Editing an antibody Fv against a Pseudomonadota transcriptional regulator

The starting design was an antibody Fv whose heavy chain (HC) lay along an acidic loop of a transcriptional regulator from Pseudomonadota, while its light chain (LC) covered a neighbouring loop and helix. Modelled complexes supplied every structure and binding outcome, so all are predictions rather than measurements.

Target: MSLNNVYQKAEETAAYLTVLANAKRIEIVCLLEDSEFSVGALADKVHLSQSALSQHLAKLRSQGLVATRRDGQTIYYRLACPLATRLLTMMQDDEQQLTH

Starting design: VH: QVQLQQSDAELVKPGASVKISCKASGYTFDNPEIHWVKQKPEQGLEWIGYIGIDIGNTKYNEKFKGKATLTADKSSSTAYMQLNSLTSEDSAVYFCKMGRRGYWGQGTTLTVSS VL: DIVMTQSQKFMSTSLGNRVSVTCKASQNVNGWVAWFQQKPGQSPKTLIYSGNIRHSGVPDRFTGSGSGTDFTLTINNVQSEDLAEYFCQQSYDFPWTFGGGTKLEIK

In silico complex, binder last:
Amino acid sequence: MSLNNVYQKAEETAAYLTVLANAKRIEIVCLLEDSEFSVGALADKVHLSQSALSQHLAKLRSQGLVATRRDGQTIYYRLACPLATRLLTMMQDDEQQLTH
Amino acid sequence: QVQLQQSDAELVKPGASVKISCKASGYTFDNPEIHWVKQKPEQGLEWIGYIGIDIGNTKYNEKFKGKATLTADKSSSTAYMQLNSLTSEDSAVYFCKMGRRGYWGQGTTLTVSS
Amino acid sequence: DIVMTQSQKFMSTSLGNRVSVTCKASQNVNGWVAWFQQKPGQSPKTLIYSGNIRHSGVPDRFTGSGSGTDFTLTINNVQSEDLAEYFCQQSYDFPWTFGGGTKLEIK
């Protein structure tokens, strides 16, 4: 096991988590866990202007957390990274970790 | 706990239409996607399409456009699939499932018979 | 359409053994693979989603693994209640597609 490989994964992980370290971006990712949304619908759900949402989506896209799908004139956003699903599952399970 | 409750089995004549329901409960997220899946013996599972319950957004498998129409009632958390111009090839068990995690309904058997 | 291929249609095993059910995607699906268990006359039950996440209530003897195009459901310590048909499914792109299924039997 190379020390350079360990450090490279740590830096990539830190960059990934840094993009998630924002309340609105976490809210966006939670909404996308089981559903895709158009930009307009997503903006309505998170109570942001479309321009403010677009800035958050750009940051999420930069780390591969979200992807787009075009359907005619509509662009849908979806969760693109299975690791994000695992992280969200862990955060959702914290309050329910009383039984299993 | 997420639960999906589907309507009862249907026996219908060729040429008719049927509307199958899927009532969702126990979820905590917005606009749950209800996906519809067809299962025939020996032919496996086919994805028909989805509808988001709150917004009503849809995506259809091209193979089922014109055959299936998806609607939803947000107030009752119920998704519907209408199947039109029924033939014996539409005889199958139809499932609803929620999202990528795949909470499944119990299935609705459709029999198209003269 | 993305084709999901389960080349093993039937598998036989004994109680307590380890079995591996394989699934190959016709293209990279970025780990968006689920595994379902279906017993006769019942609806499918999700075992694994998003590649390797166990669904709530699924025993830890079920594990999902793989990447790219090659995915595996592993069942350790096979129990009598594991006798069922197993399907893979991709949720990477529409239309969502399923494997043809693998029936697990006990000898």

Numbering is sequential along each chain. HC R101 formed salt bridges with target E33 and D34, HC Y50 met target E36, and HC I55 rested on target F37. LC W32 covered target L79 to P82, and LC I53 touched target T85 and R86. Each trial edited the best design so far, called the parent.

Trial 1 combined HC E33N with HC R100Y and was predicted to be severely damaging. The glutamate and arginine had hydrogen-bonded to the backbones of target E36 and L79, respectively. The variant could not be placed reliably, leaving its contacts unknown.

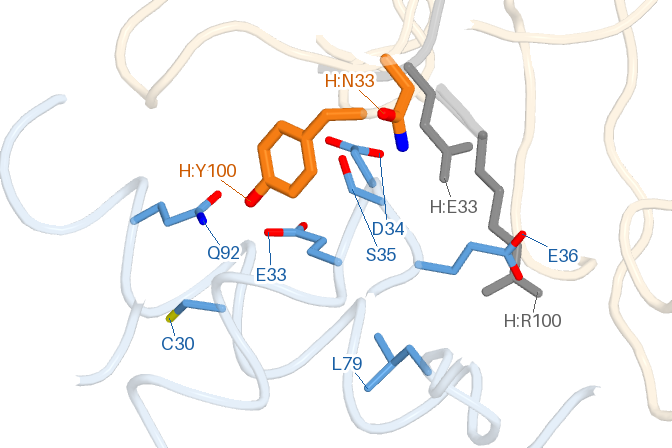
HC E33N and R100Y overlaid on the parent's pose near target E36 and L79, with old side chains gray, new ones orange and target residues blue. These views use one predicted model apiece and draw its polar contacts as dashes; the text follows the consensus of the predictions, so the two can differ.

In trial 2, HC R101D and LC I53M made binding far less likely, by the model. No dependable pose emerged. Replacing the arginine that paired with target E33 and D34 by an acid probably turned attraction into repulsion, although the methionine may have contributed.

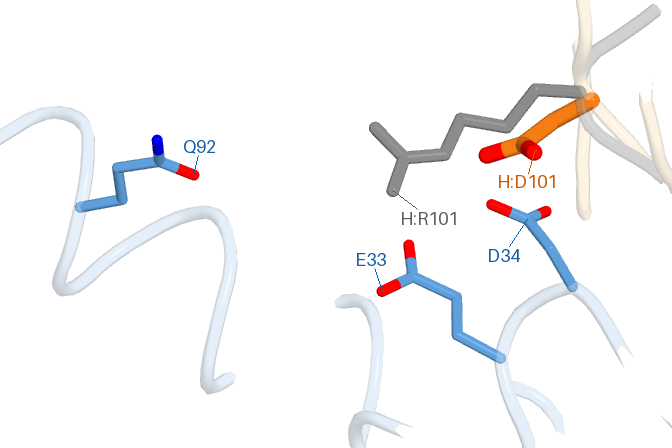
HC R101D with target E33 and D34.

Trial 3, HC N57Y with HC R101E, was predicted to impair binding greatly. The asparagine had only grazed target E36 and Y76, and the variant's placement was uncertain. A second acid at HC 101, with a different companion edit, strengthened the case for charge repulsion.

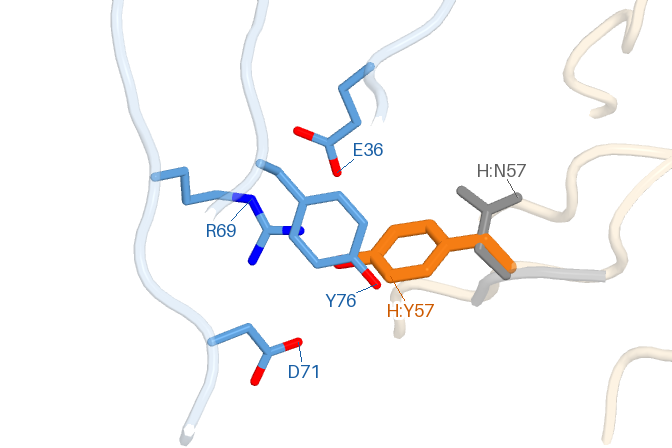
HC N57Y overlaid on the parent's pose near target E36 and Y76.

HC E33A and HC D54G, in trial 4, were predicted to be damaging. Alanine still touched target S35 but lost the hydrogen bond to the target E36 backbone, and glycine gave up a faint contact with target K45. New polar contacts elsewhere apparently did not compensate.

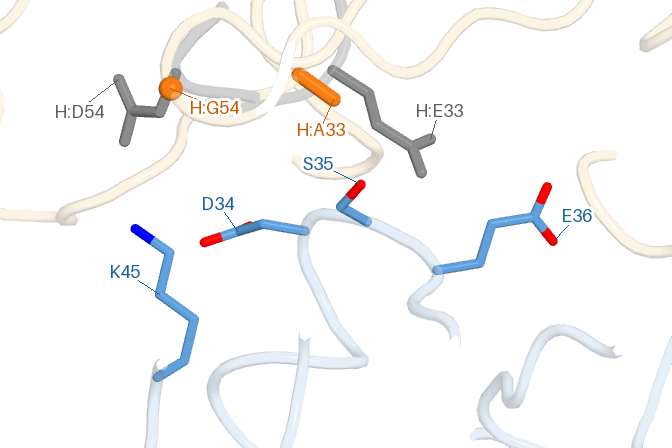
HC E33A and D54G with target S35, E36 and K45.

Trial 5 introduced LC N52F and LC Y92V, which were predicted to be tolerated. Phenylalanine lost the asparagine's hydrogen bond to target R86, suggesting that it was dispensable. Valine kept the bond to target R78, which used the binder's backbone. The parent was retained.

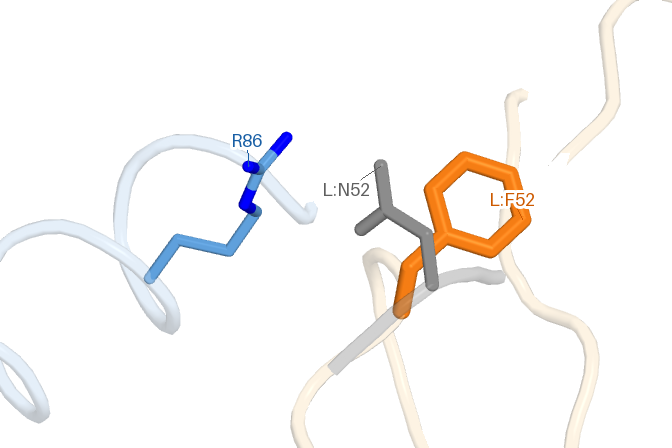
LC N52F with target R86.

With HC R100I and LC S50L, trial 6 was less likely to bind, by the model. Isoleucine lost the arginine's hydrogen bond to the target L79 backbone. Leucine settled against target P82 and T85, which serine had only brushed, but LC N52 left target R86 and LC N30 lost its bond to target A80.

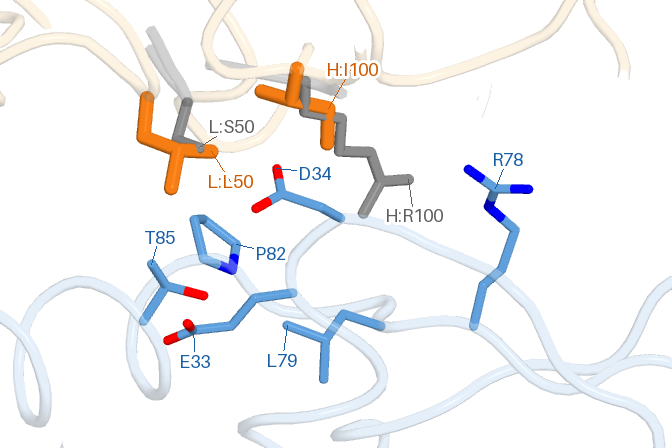
LC S50L and HC R100I with target L79, P82 and T85.

Trial 7 paired HC F29K with LC I53L and was predicted to be advantageous. Phenylalanine had lain against target D34, whereas lysine formed a salt bridge with target E33 and a hydrogen bond to the target C30 backbone. A cation plausibly suited this acidic patch better, although HC R101 lost its bridge to target D34. Leucine kept isoleucine's contacts with target T85 and R86. Both edits were carried forward in the new parent.

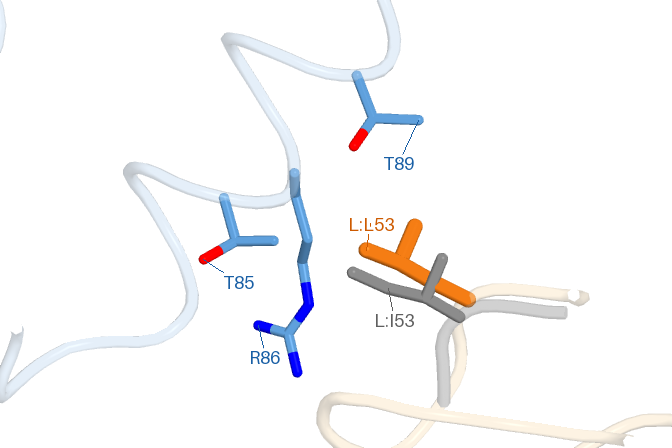
LC I53L with target T85, R86 and T89.

For HC N31R and LC G31Y in trial 8, the model predicted greatly impaired binding. Arginine lost the asparagine's contacts with target S35 and F37. Tyrosine reached target C81, P82 and T85, but HC Y50 and I55 no longer packed against target E36 and F37. The added bulk may have unseated the HC.

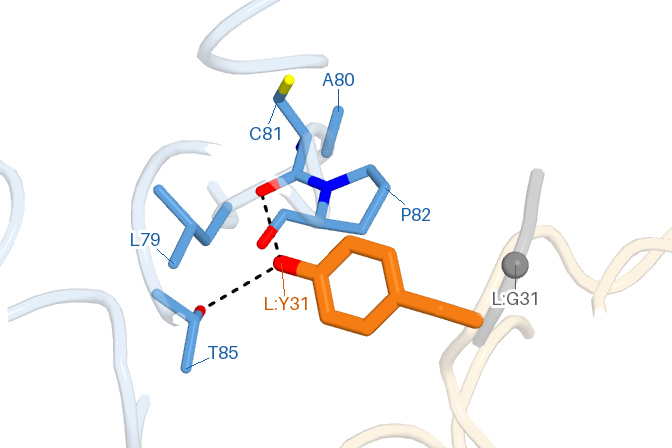
LC G31Y with target C81, P82 and T85.

Trial 9, LC G31S with LC W32L, left predicted binding about unchanged. Serine only skimmed target P82 and R86. Leucine retained target A80 and P82 while giving up the tryptophan's other contacts, so a smaller hydrophobic group seemed sufficient. Neither edit was kept.

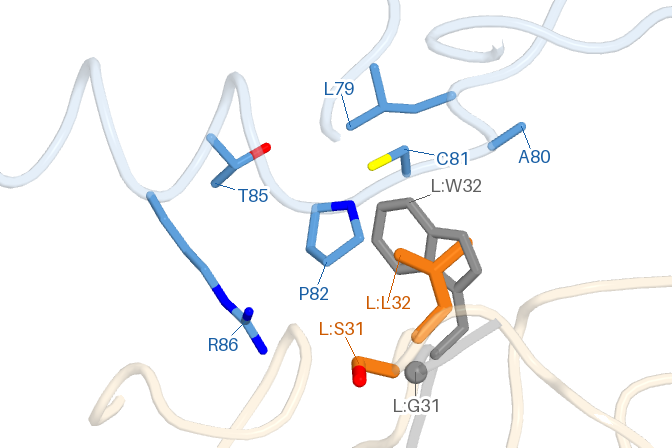
LC W32L and G31S with target L79 to P82 and R86.

In trial 10, HC I55L and LC G31P were predicted to impair binding. Leucine still rested on target F37 and proline met target P82, but hydrogen bonds from HC R100, LC N30 and LC W32 to the target L79 and A80 backbone disappeared. Proline may have constrained a loop that glycine had left adaptable.

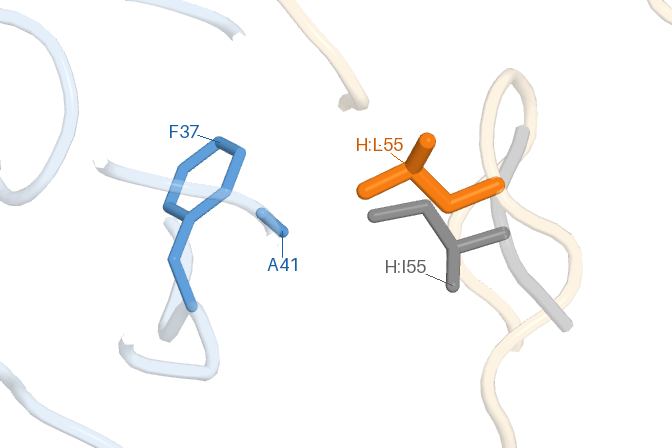
HC I55L with target F37 and A41.

Trial 11 joined HC E33D to HC R100Y and was far less likely to bind, by the model. The parent's contacts with the target loop at D34 to E36 and with target L79 could not be followed, as no credible pose resulted. Preserving the acid did not rescue the tyrosine variant, but neither edit was isolated.

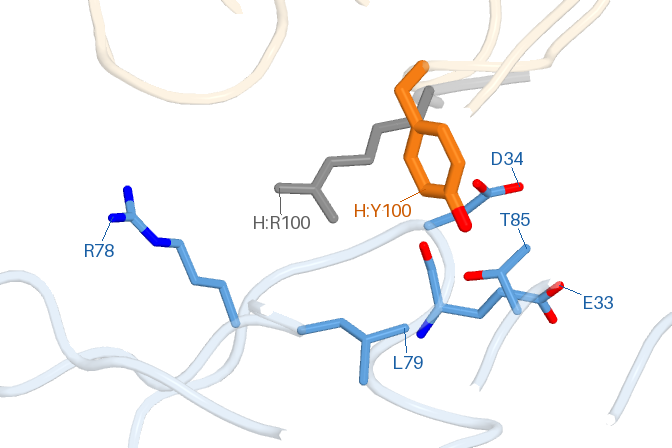
HC R100Y overlaid on the parent's pose near target D34 and L79.

HC Y50R and LC Y49D were predicted to be damaging in trial 12. Arginine replaced the tyrosine's hydrogen bond to target E36 with a salt bridge, but also approached target R69, whose like charge may have offset the gain. Aspartate lost the marginal framework contact with target T85 and T89.

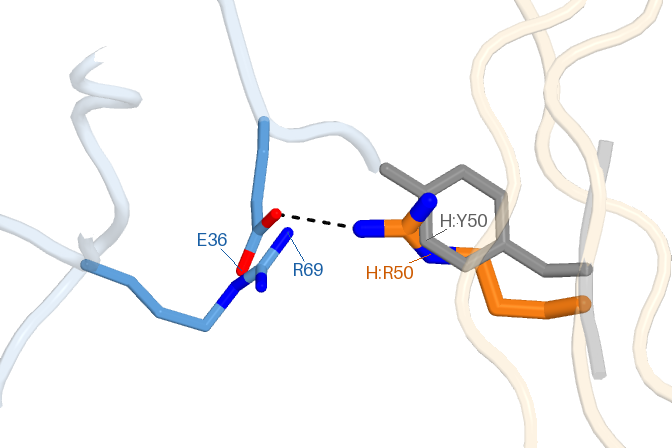
HC Y50R with target E36 and R69.

Trial 13 made HC R100K and the reversion LC L53I, a pair predicted to be tolerated but not adopted. Lysine kept the backbone hydrogen bond to target D34 while losing the bond to target L79, suggesting that positive charge mattered more than that bond. Isoleucine matched leucine's contacts, hinting that HC K29 had driven the gain in trial 7.

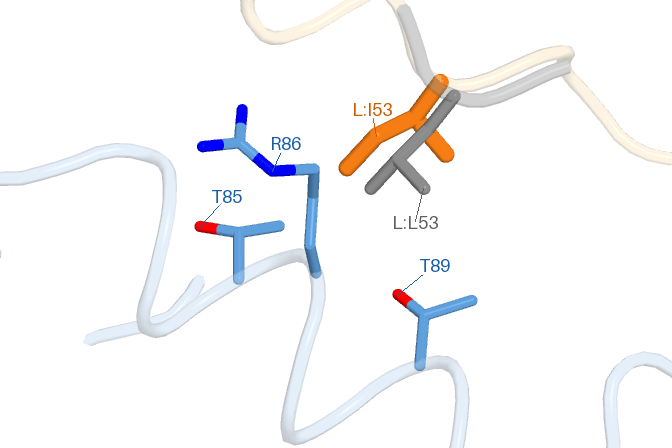
LC L53I with target T85, R86 and T89.

In trial 14, HC K29H and LC G31S made binding less likely, by the model. Histidine, shorter and mostly uncharged, lost the lysine's bonds to target C30 and E33. Serine gained a hydrogen bond to target R86 and had appeared in a tolerated pair, so histidine was the likelier cause.

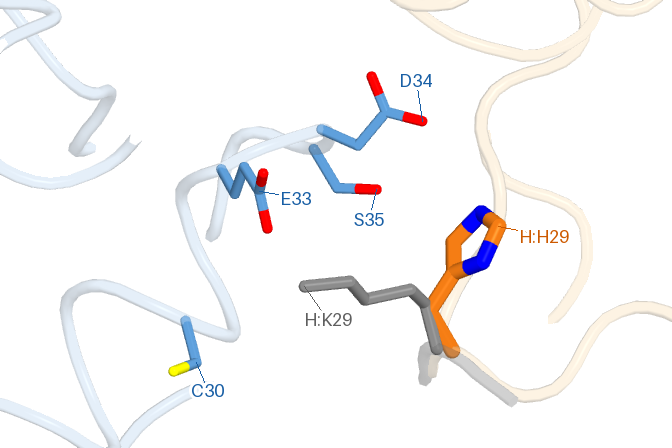
HC K29H with target C30, E33, D34 and S35.

Trial 15, HC I55F with HC R100I, was predicted to be highly damaging. Phenylalanine extended the packing from target F37 to A41. Isoleucine lost the bond to target L79 and put a nonpolar group against target D34, again suggesting that HC 100 needed its charge.

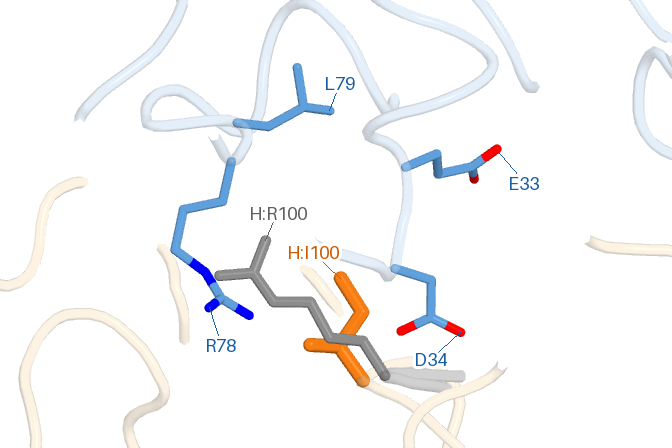
HC R100I with target D34 and L79.

HC Y50N and LC Y49L, in trial 16, were predicted to impair binding severely. Neither new residue held a steady contact, and HC R100 lost its bonds to target D34 and L79. Asparagine was probably too short to replace the ring against target E36.

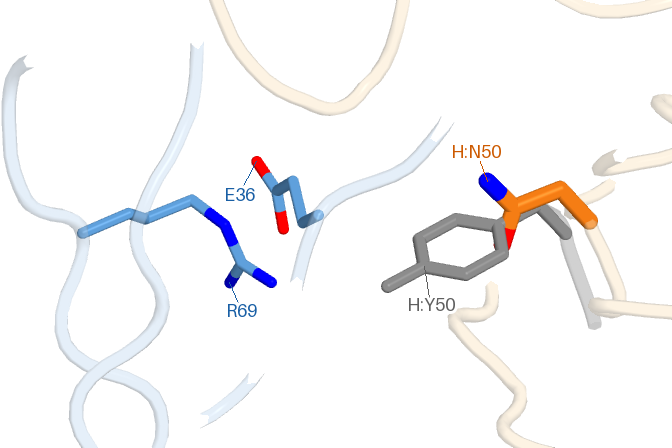
HC Y50N with target E36 and R69.

Trial 17 combined HC Y50F with LC Y49R and was predicted to improve binding. Phenylalanine packed against target E36 without the tyrosine's hydrogen bond, suggesting that the ring mattered more than the hydroxyl. Arginine, like the tyrosine it replaced, scarcely reached target T85 and T89. Elsewhere, HC Y27 and K29 engaged target D34, and HC E33 traded its contacts with target S35 and the E36 backbone for a salt bridge with target R78. Neither edit could be credited alone, and both entered the new parent.

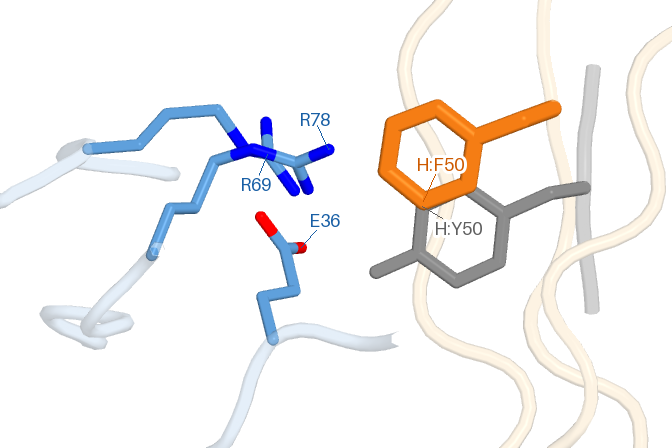
HC Y50F with target E36, R69 and R78.

With HC E33K and HC F50Y, trial 18 was far less likely to bind, by the model. It yielded no trustworthy pose. Tyrosine had been accommodated in earlier parents, so suspicion fell on lysine, which replaced the acidic partner of target R78 with a like charge.

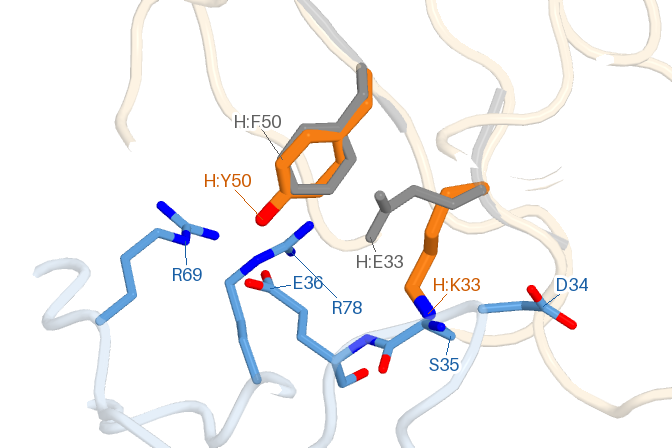
HC E33K and F50Y overlaid on the parent's pose near target E36 and R78.

The best design came from trial 17 and carried HC F29K, HC Y50F, LC Y49R and LC I53L. Its interface was modelled with confidence, and it was predicted to be far more likely to bind than the starting design.

Final design: VH: QVQLQQSDAELVKPGASVKISCKASGYTKDNPEIHWVKQKPEQGLEWIGFIGIDIGNTKYNEKFKGKATLTADKSSSTAYMQLNSLTSEDSAVYFCKMGRRGYWGQGTTLTVSS VL: DIVMTQSQKFMSTSLGNRVSVTCKASQNVNGWVAWFQQKPGQSPKTLIRSGNLRHSGVPDRFTGSGSGTDFTLTINNVQSEDLAEYFCQQSYDFPWTFGGGTKLEIK

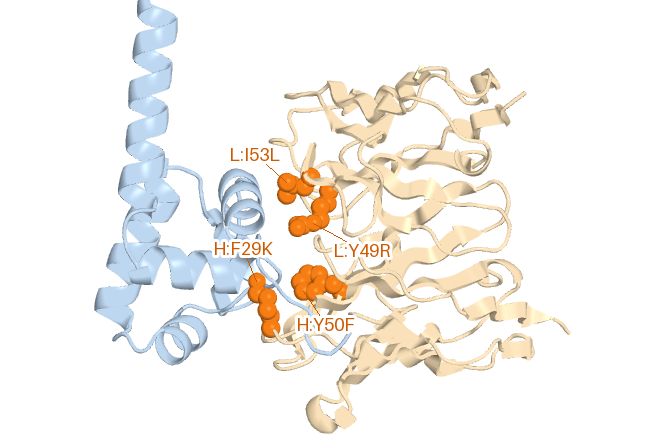
The final complex, with the target pale blue, the binder pale orange and side chains that differ from the start as orange spheres.

The predictions favored positive charge around target E33 and D34, supplied by lysine at HC 29, arginine at HC 101 and either at HC 100. They also favored glutamate at HC 33 opposite target R78, an aromatic ring at HC 50 against target E36, and retaining HC N31 and I55 on target F37. The target surface from A80 to R86 accepted tryptophan or leucine at LC 32 and leucine or isoleucine at LC 53, with glycine or serine at LC 31. Although edits were only tested in pairs, the model argued against acids at HC 101, uncharged residues at HC 100, replacing HC E33, arginine or asparagine at HC 50, and tyrosine or proline at LC 31.